Our target is a gammaproteobacterial protein containing a regulator of ribonuclease activity B domain.

Here is its sequence: MNRDLALFPQDNVGDALWQMMIDGDDLNQAREIEFSVIFPNEEAALKFGQLLLENNQKLSFCPYEGNDDFPWEITAYPFVGASYENISSYQNLLISSAEPLGGQYDGFYCAAV

We begin with this nanobody: QWQLVESGGGLVQAGGSLRLSCTASGFTRRPRSTAWYRQTAGNEREWVAFIRHDGLIVYAKSVKGRFTISRDNAKNTVYLQMNSLKPEDTAVYYCATSLTRGPPGTMDHWGQGTPVTVSS

The two are predicted to dock like this:
Amino acid sequence: MNRDLALFPQDNVGDALWQMMIDGDDLNQAREIEFSVIFPNEEAALKFGQLLLENNQKLSFCPYEGNDDFPWEITAYPFVGASYENISSYQNLLISSAEPLGGQYDGFYCAAV
Amino acid sequence: QWQLVESGGGLVQAGGSLRLSCTASGFTRRPRSTAWYRQTAGNEREWVAFIRHDGLIVYAKSVKGRFTISRDNAKNTVYLQMNSLKPEDTAVYYCATSLTRGPPGTMDHWGQGTPVTVSS
């Protein structure tokens, strides 16, 4: 099967989705996708969490031990299809929203369905 | 500098079992996730199994029910127990880690690979 680089660009998002597709996942089926943002202090993380809640976005908030400089994690759980456009657009939204608060985007996780 | 060392690969008959190990050393931070991948000649690497720091475990459909990933934090080692092996499981198996929350295709550090051959 040839990889369509318009649908699966050669980057971290495209590679992940391509692997899911060749494993038999129905990428059009909506699911909760995890998007993580880490923060240098609790106040910044809580402000980011409030922004998400104001937009009716399911989230979790917890300490993070994997990076001493960014010990606070907010994870957002949008319910969307696993397309490159959906993931890239949401990733970019989170990056731009977190940056003024000193937050750093920390990747996504997409479970197979 | 992180070092990832795979071991346990080899030649096994169909229906047999192997246990792969991935031992991490030289770390100042724990990886957020660890995964096993495999690669056959002429193909891209494919994800096999994934374990996340919070205990989430996920398998590729092709190995679910036959392979088990586990972690021993005291030894900084992640294992892949491969049971009921088939010739189509023949590949070079790679251990990979990421400091970020990452699905297959987002790993930052890779081991050198350990070859597994399953003969009929």
């Amino acid at each position: 099967m040839n990889r369509d680089l318009a649908l699966f660009p050669q980057d971290n998002v495209g590679d992940a989705l391509w692997q899911m597709m060749i494993d038999g996942d129905d990428l059009n089926q909506a699911r909760e996708i995890e998007f993580s943002v880490i923060f240098p202090n609790e106040e910044a993380a809580l402000k980011f969490g409030q922004l998400l809640l104001e937009n009716n976005q399911k989230l979790s908030f917890c300490p993070y031990e994997g990076n001493d400089d960014f010990p606070w994690e907010i994870t957002a759980y949008p319910f969307v299809g696993a397309s490159y456009e959906n993931i890239s657009s949401y990733q970019n939204l989170l990056i731009s929203s977190a940056e003024p608060l000193g937050g750093q985007y920390d990747g996504f996780y997409c479970a197979a369905v | 500098q992180w070092q990832l060392v795979e071991s346990g690969g080899g030649l096994v008959q169909a229906g047999g079992s192997l246990r792969l190990s991935c031992t991490a050393s030289g770390f100042t931070r724990r990886p957020r996730s660890t995964a096993w991948y495999r690669q056959t000649a002429g193909n891209e690497r494919e994800w096999v199994a994934f374990i996340r720091h919070d205990g989430l475990i996920v398998y590729a459909k092709s190995v679910k029910g036959r392979f088990t990933i586990s972690r021993d934090n005291a030894k900084n080692t992640v294992y892949l127990q491969m049971n009921s092996l088939k010739p189509e499981d023949t590949a070079v198996y790679y251990c990979a880690t990421s400091l970020t929350r990452g699905p297959p295709g987002t790993m930052d550090h890779w081991g050198q690979g350990t070859p597994v051959t399953v003969s009929s």

The site spans strands carrying the target's acidic Glu34, Glu73 and Asp106 and aromatic Phe108 and Tyr109, helical residues between Asn12 and Asp23, and a loop around Gly66. Every structure and binding outcome you will meet is a model's prediction, with nothing measured in the laboratory. Each design makes one replacement in the current lead, the best design so far, and is compared with it.

## Design 1: Phe50→Val

We start in the binder's CDR2, where Phe50 rests against the target's Tyr109. Valine here is expected to reduce affinity. The model cannot place this binder reliably, but a plausible reason is that valine is too short to stand in for the ring.

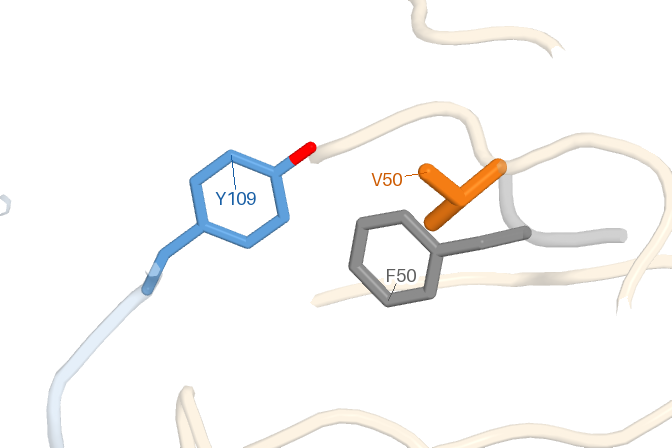
Phe50→Val beside the target's Tyr109, with the old side chain gray, the new one orange and the target residue blue. Each close-up shows one of several predicted models, with close polar atoms joined by dashes; the text follows the consensus of the predictions, so the two can differ.

## Design 2: Gly105→Asn

In CDR3, Gly105 just grazes the target's Asn12, Asp15 and Ala16. With asparagine, the design is less likely to bind, by the model. No trustworthy complex emerges; perhaps the loop needs glycine's small size or backbone freedom.

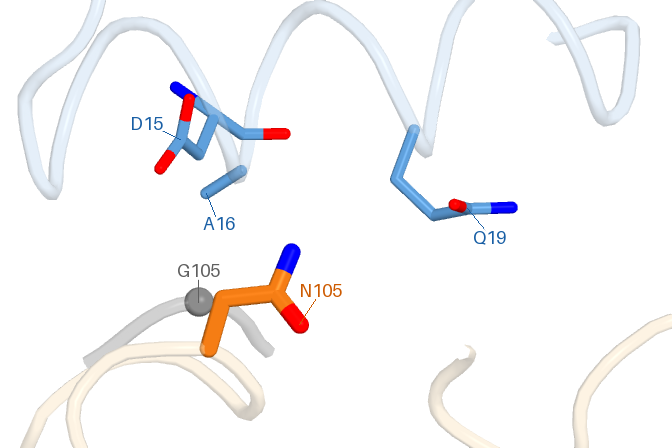
Gly105→Asn with the target's Asp15, Ala16 and Gln19.

## Design 3: Pro103→Asn

Pro103, also in CDR3, lies against the target's Ala16, Phe108 and Tyr109. Asparagine is expected to enhance affinity greatly, and this design becomes the current lead.

Asn103 stays against Ala16 and Tyr109 and hydrogen bonds to the target's backbone at Phe108 and Cys110. Proline's side chain cannot make such bonds, which probably explains the gain. The binder's Trp47 also gains a hydrogen bond to target Asp23, and its Arg101 settles against target Gly107 and Phe108.

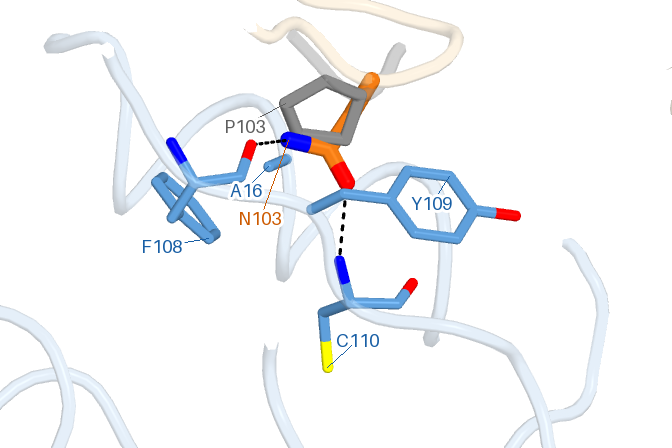
Pro103→Asn with the target's Ala16, Phe108, Tyr109 and Cys110.

## Design 4: Phe50→Gln

Back in CDR2, glutamine replaces the ring that meets the target's Tyr109. By the model, binding becomes far less likely. Gln50 hardly reaches the tyrosine, the binder's Trp47 loses target Gln19 and Asp23, and its Asn103 loses the bond to target Phe108. A flexible polar chain seems a poor substitute for an aromatic face.

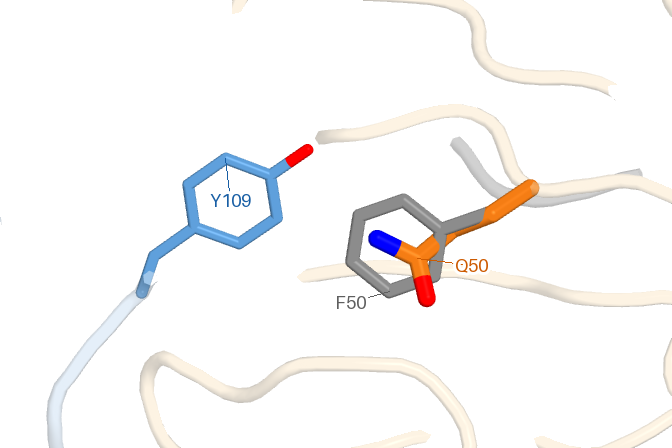
Phe50→Gln beside the target's Tyr109.

## Design 5: Leu56→Asn

Leu56 of CDR2 also leans on the target's Tyr109. Asparagine leaves predicted affinity about the same, so we keep leucine. Asn56 only brushes the ring, but the binder's Arg52 now lies against it, possibly compensating.

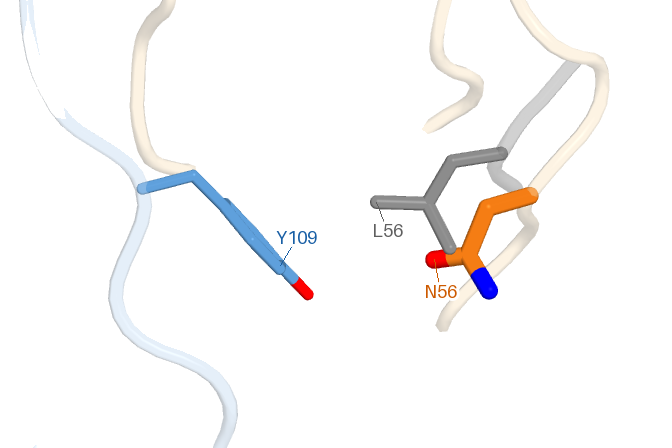
Leu56→Asn beside the target's Tyr109.

## Design 6: Asn103→Val

The binder's Asn103 touches target Ala16 and Tyr109 and bonds to the backbone of Phe108 and Cys110. Valine is expected to reduce affinity sharply. The complex is too uncertain to read, though valine's lack of a hydrogen-bonding side chain is a likely cause.

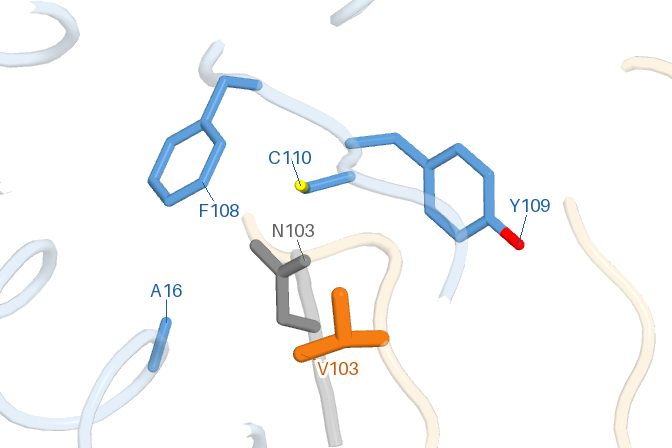
Asn103→Val with the target's Ala16, Phe108, Tyr109 and Cys110.

## Design 7: Arg101→Glu

Arg101 in CDR3 forms salt bridges with the target's Glu34 and Glu73. It also lies along target Ser36, Gly107, Phe108 and Tyr109, and pairs backbone to backbone with Asp106 and Phe108. Glutamate makes the design far less likely to bind, by the model, which finds no dependable arrangement. Presumably the acidic patch repels another negative charge.

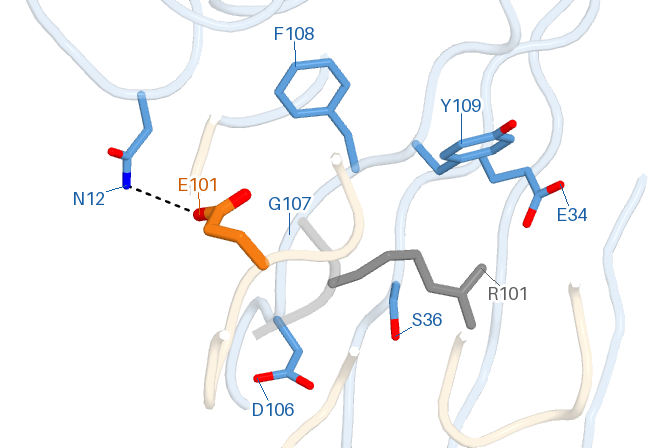
Arg101→Glu with target residues including Glu34, Ser36, Asp106, Phe108 and Tyr109.

## Design 8: Pro104→Lys

Pro104 of CDR3 makes only glancing contact with the target's Gln19 and Tyr109. Lysine is expected to reduce affinity. It does form a salt bridge with target Asp23, but the binder's Trp47 loses Gln19 and Asp23, and its Arg101 loses the backbone bond to target Phe108. The new charge pair apparently costs more than it brings.

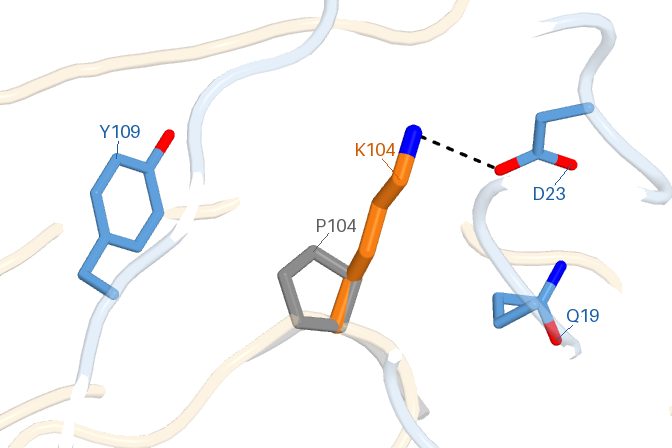
Pro104→Lys with the target's Gln19, Asp23 and Tyr109.

## Design 9: Asn103→Ile

Now isoleucine replaces the binder's Asn103, which bonds to the target's backbone at Phe108 and Cys110. The model rates binding as much less likely and offers no reliable structure. Together with proline and valine, this suggests that nonpolar contact cannot replace the amide's hydrogen bonding.

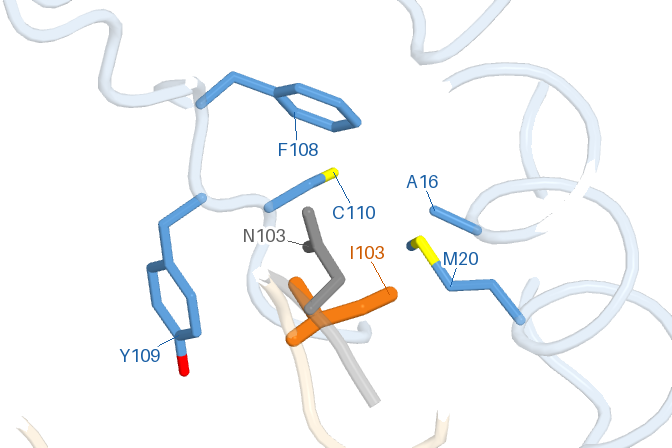
Asn103→Ile with the target's Ala16, Met20, Phe108, Tyr109 and Cys110.

## Design 10: Arg30→Ser

Over in CDR1, Arg30 shares a backbone hydrogen bond with the target's Gly66. With serine, expected affinity is essentially unchanged, and the current lead stands. Ser30 merely skims Gly66, so that bond seems to contribute little.

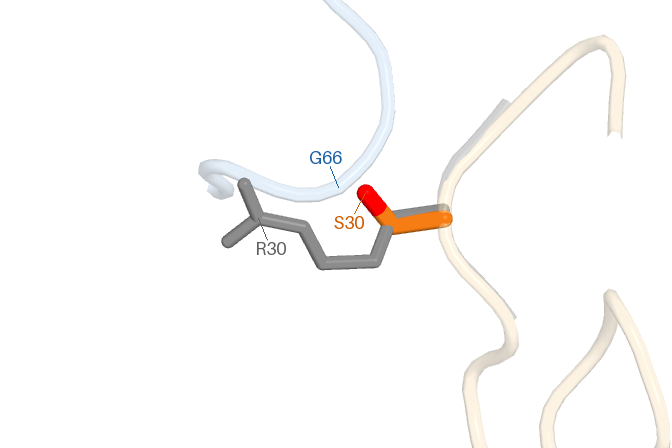
Arg30→Ser beside the target's Gly66.

## Design 11: Thr100→Lys

Thr100 in CDR3 sits against the target's Asp106. Lysine is expected to enhance affinity, and we carry it forward with Asn103. Lys100 touches the same aspartate without a modelled salt bridge, so the contacts do not explain the gain. General attraction to this acidic surface is one possibility.

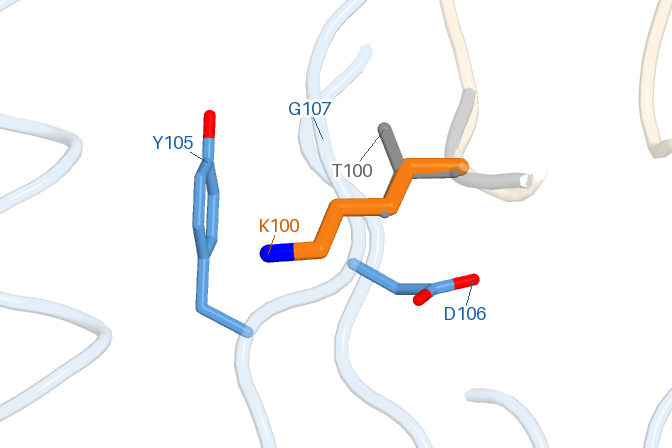
Thr100→Lys with the target's Tyr105, Asp106 and Gly107.

## Design 12: Gly102→Arg

Gly102 in CDR3 scarcely meets the target's Phe108 and Tyr109. With arginine, the design is more likely to bind, by the model, and becomes the current lead.

Arg102 lies against the target's Asn12 and hydrogen bonds to it. The binder's Asn103 gives up its bond to target Phe108 but nestles against Cys110. Reaching a new polar partner probably outweighs the lost bond.

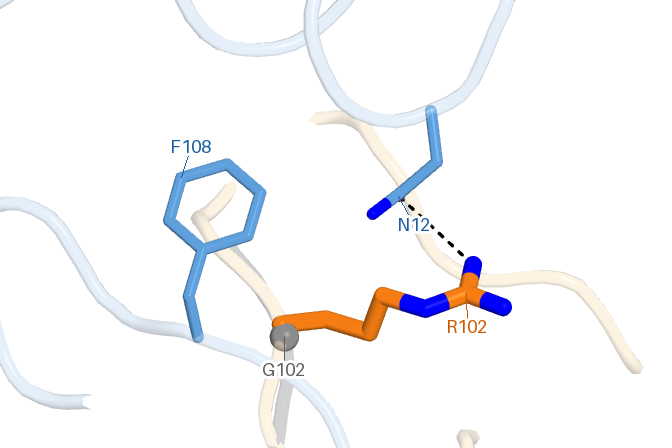
Gly102→Arg with the target's Asn12 and Phe108.

## Design 13: Arg30→Met

We return to the binder's Arg30 and its backbone bond with target Gly66. Methionine is about as likely to bind, by the model, and is not kept. Like serine, it retains only faint contact with Gly66, suggesting a tolerant position.

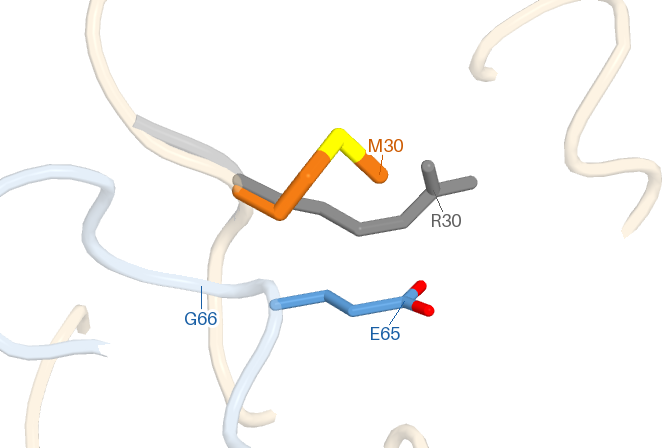
Arg30→Met with the target's Glu65 and Gly66.

## Design 14: Arg102→Leu

Next, leucine replaces the binder's Arg102, the hydrogen-bonding partner of target Asn12. This is expected to reduce affinity substantially. Leu102 loses Asn12 and only grazes target Phe108 and Tyr109, while the binder's Arg30 loses its bond to target Gly66. Bulk alone seems insufficient; arginine's reach, polar tip or charge probably matters.

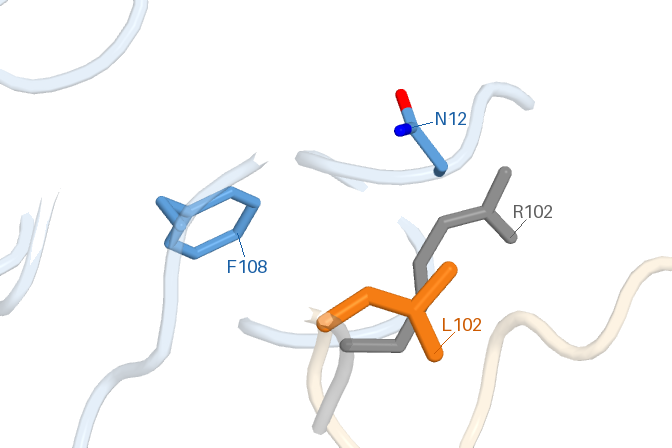
Arg102→Leu with the target's Asn12 and Phe108.

## Design 15: Arg101→Ser

Serine takes the place of the binder's Arg101, which bridges target Glu34 and Glu73 and runs along the strand bearing Phe108. By the model, this design is far less likely to bind.

Ser101 is left with a light touch on target Asn12. The binder's Arg102 now engages target Ser36 and Glu73, while CDR1 loses contacts with the target's loop. Even with a neighbor stepping in, the acidic patch appears to need a long, positive side chain at binder position 101.

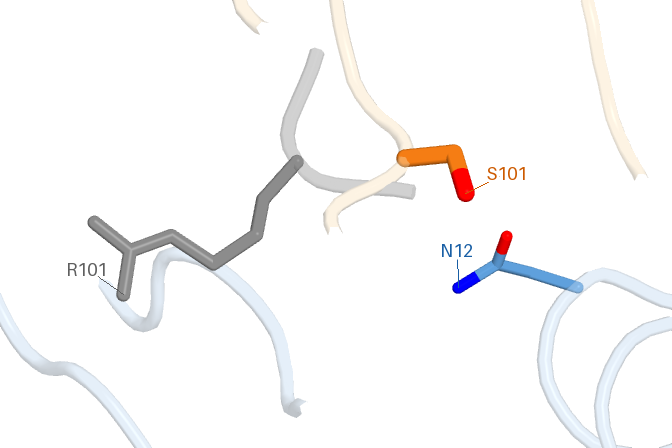
Arg101→Ser near the target's Asn12, with the old binder laid onto the new pose.

## Design 16: Phe50→Gly

Glycine removes the binder's Phe50 side chain from beside target Tyr109. The replacement is expected to reduce affinity greatly, and the binder's placement becomes uncertain. As with valine and glutamine, losing the ring-to-ring contact is the likely reason.

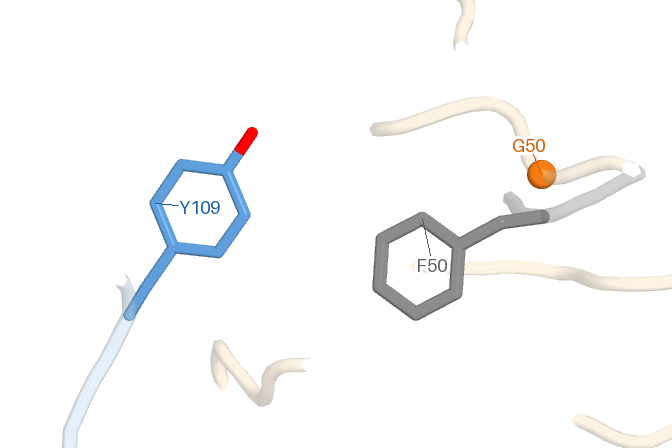
Phe50→Gly beside the target's Tyr109.

## What the predictions favor

The best design overall is design 12, combining Pro103→Asn, Thr100→Lys and Gly102→Arg. The model is confident in its interface and rates it far more likely to bind than the starting nanobody.

Here is its sequence: QWQLVESGGGLVQAGGSLRLSCTASGFTRRPRSTAWYRQTAGNEREWVAFIRHDGLIVYAKSVKGRFTISRDNAKNTVYLQMNSLKPEDTAVYYCATSLKRRNPGTMDHWGQGTPVTVSS

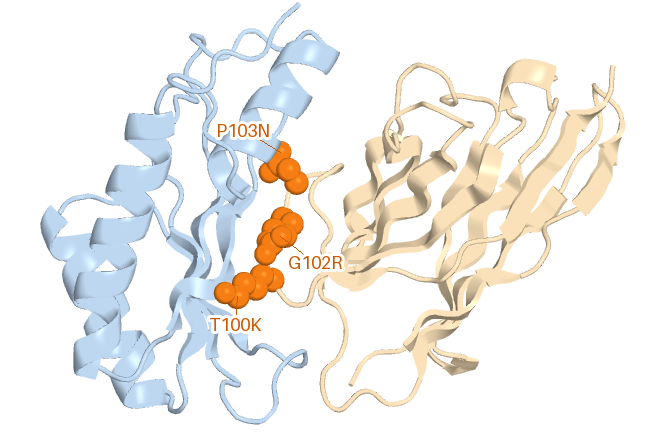
The whole final complex, with the target pale blue, the binder pale orange and side chains that differ from the start as orange spheres.

So what does this target want? The predictions favor a positive, hydrogen-bonding CDR3: Arg101 for the target's Glu34 and Glu73, Asn103 for its backbone at Cys110, Arg102 for its Asn12, and Lys100 beside its Asp106. In CDR2, they favor an aromatic Phe50 against target Tyr109.

The binder's Arg32 and Arg52 supply further salt bridges, and its framework Trp47 meets the target's helix, though none of these was varied. Binder positions 30 and 56 tolerate the replacements tried.

The predictions argue against an acidic or small residue at binder position 101, nonpolar side chains at 102 or 103, and losing the ring at 50. They also favor keeping Gly105 and Pro104, even where replacing the proline offers a new salt bridge.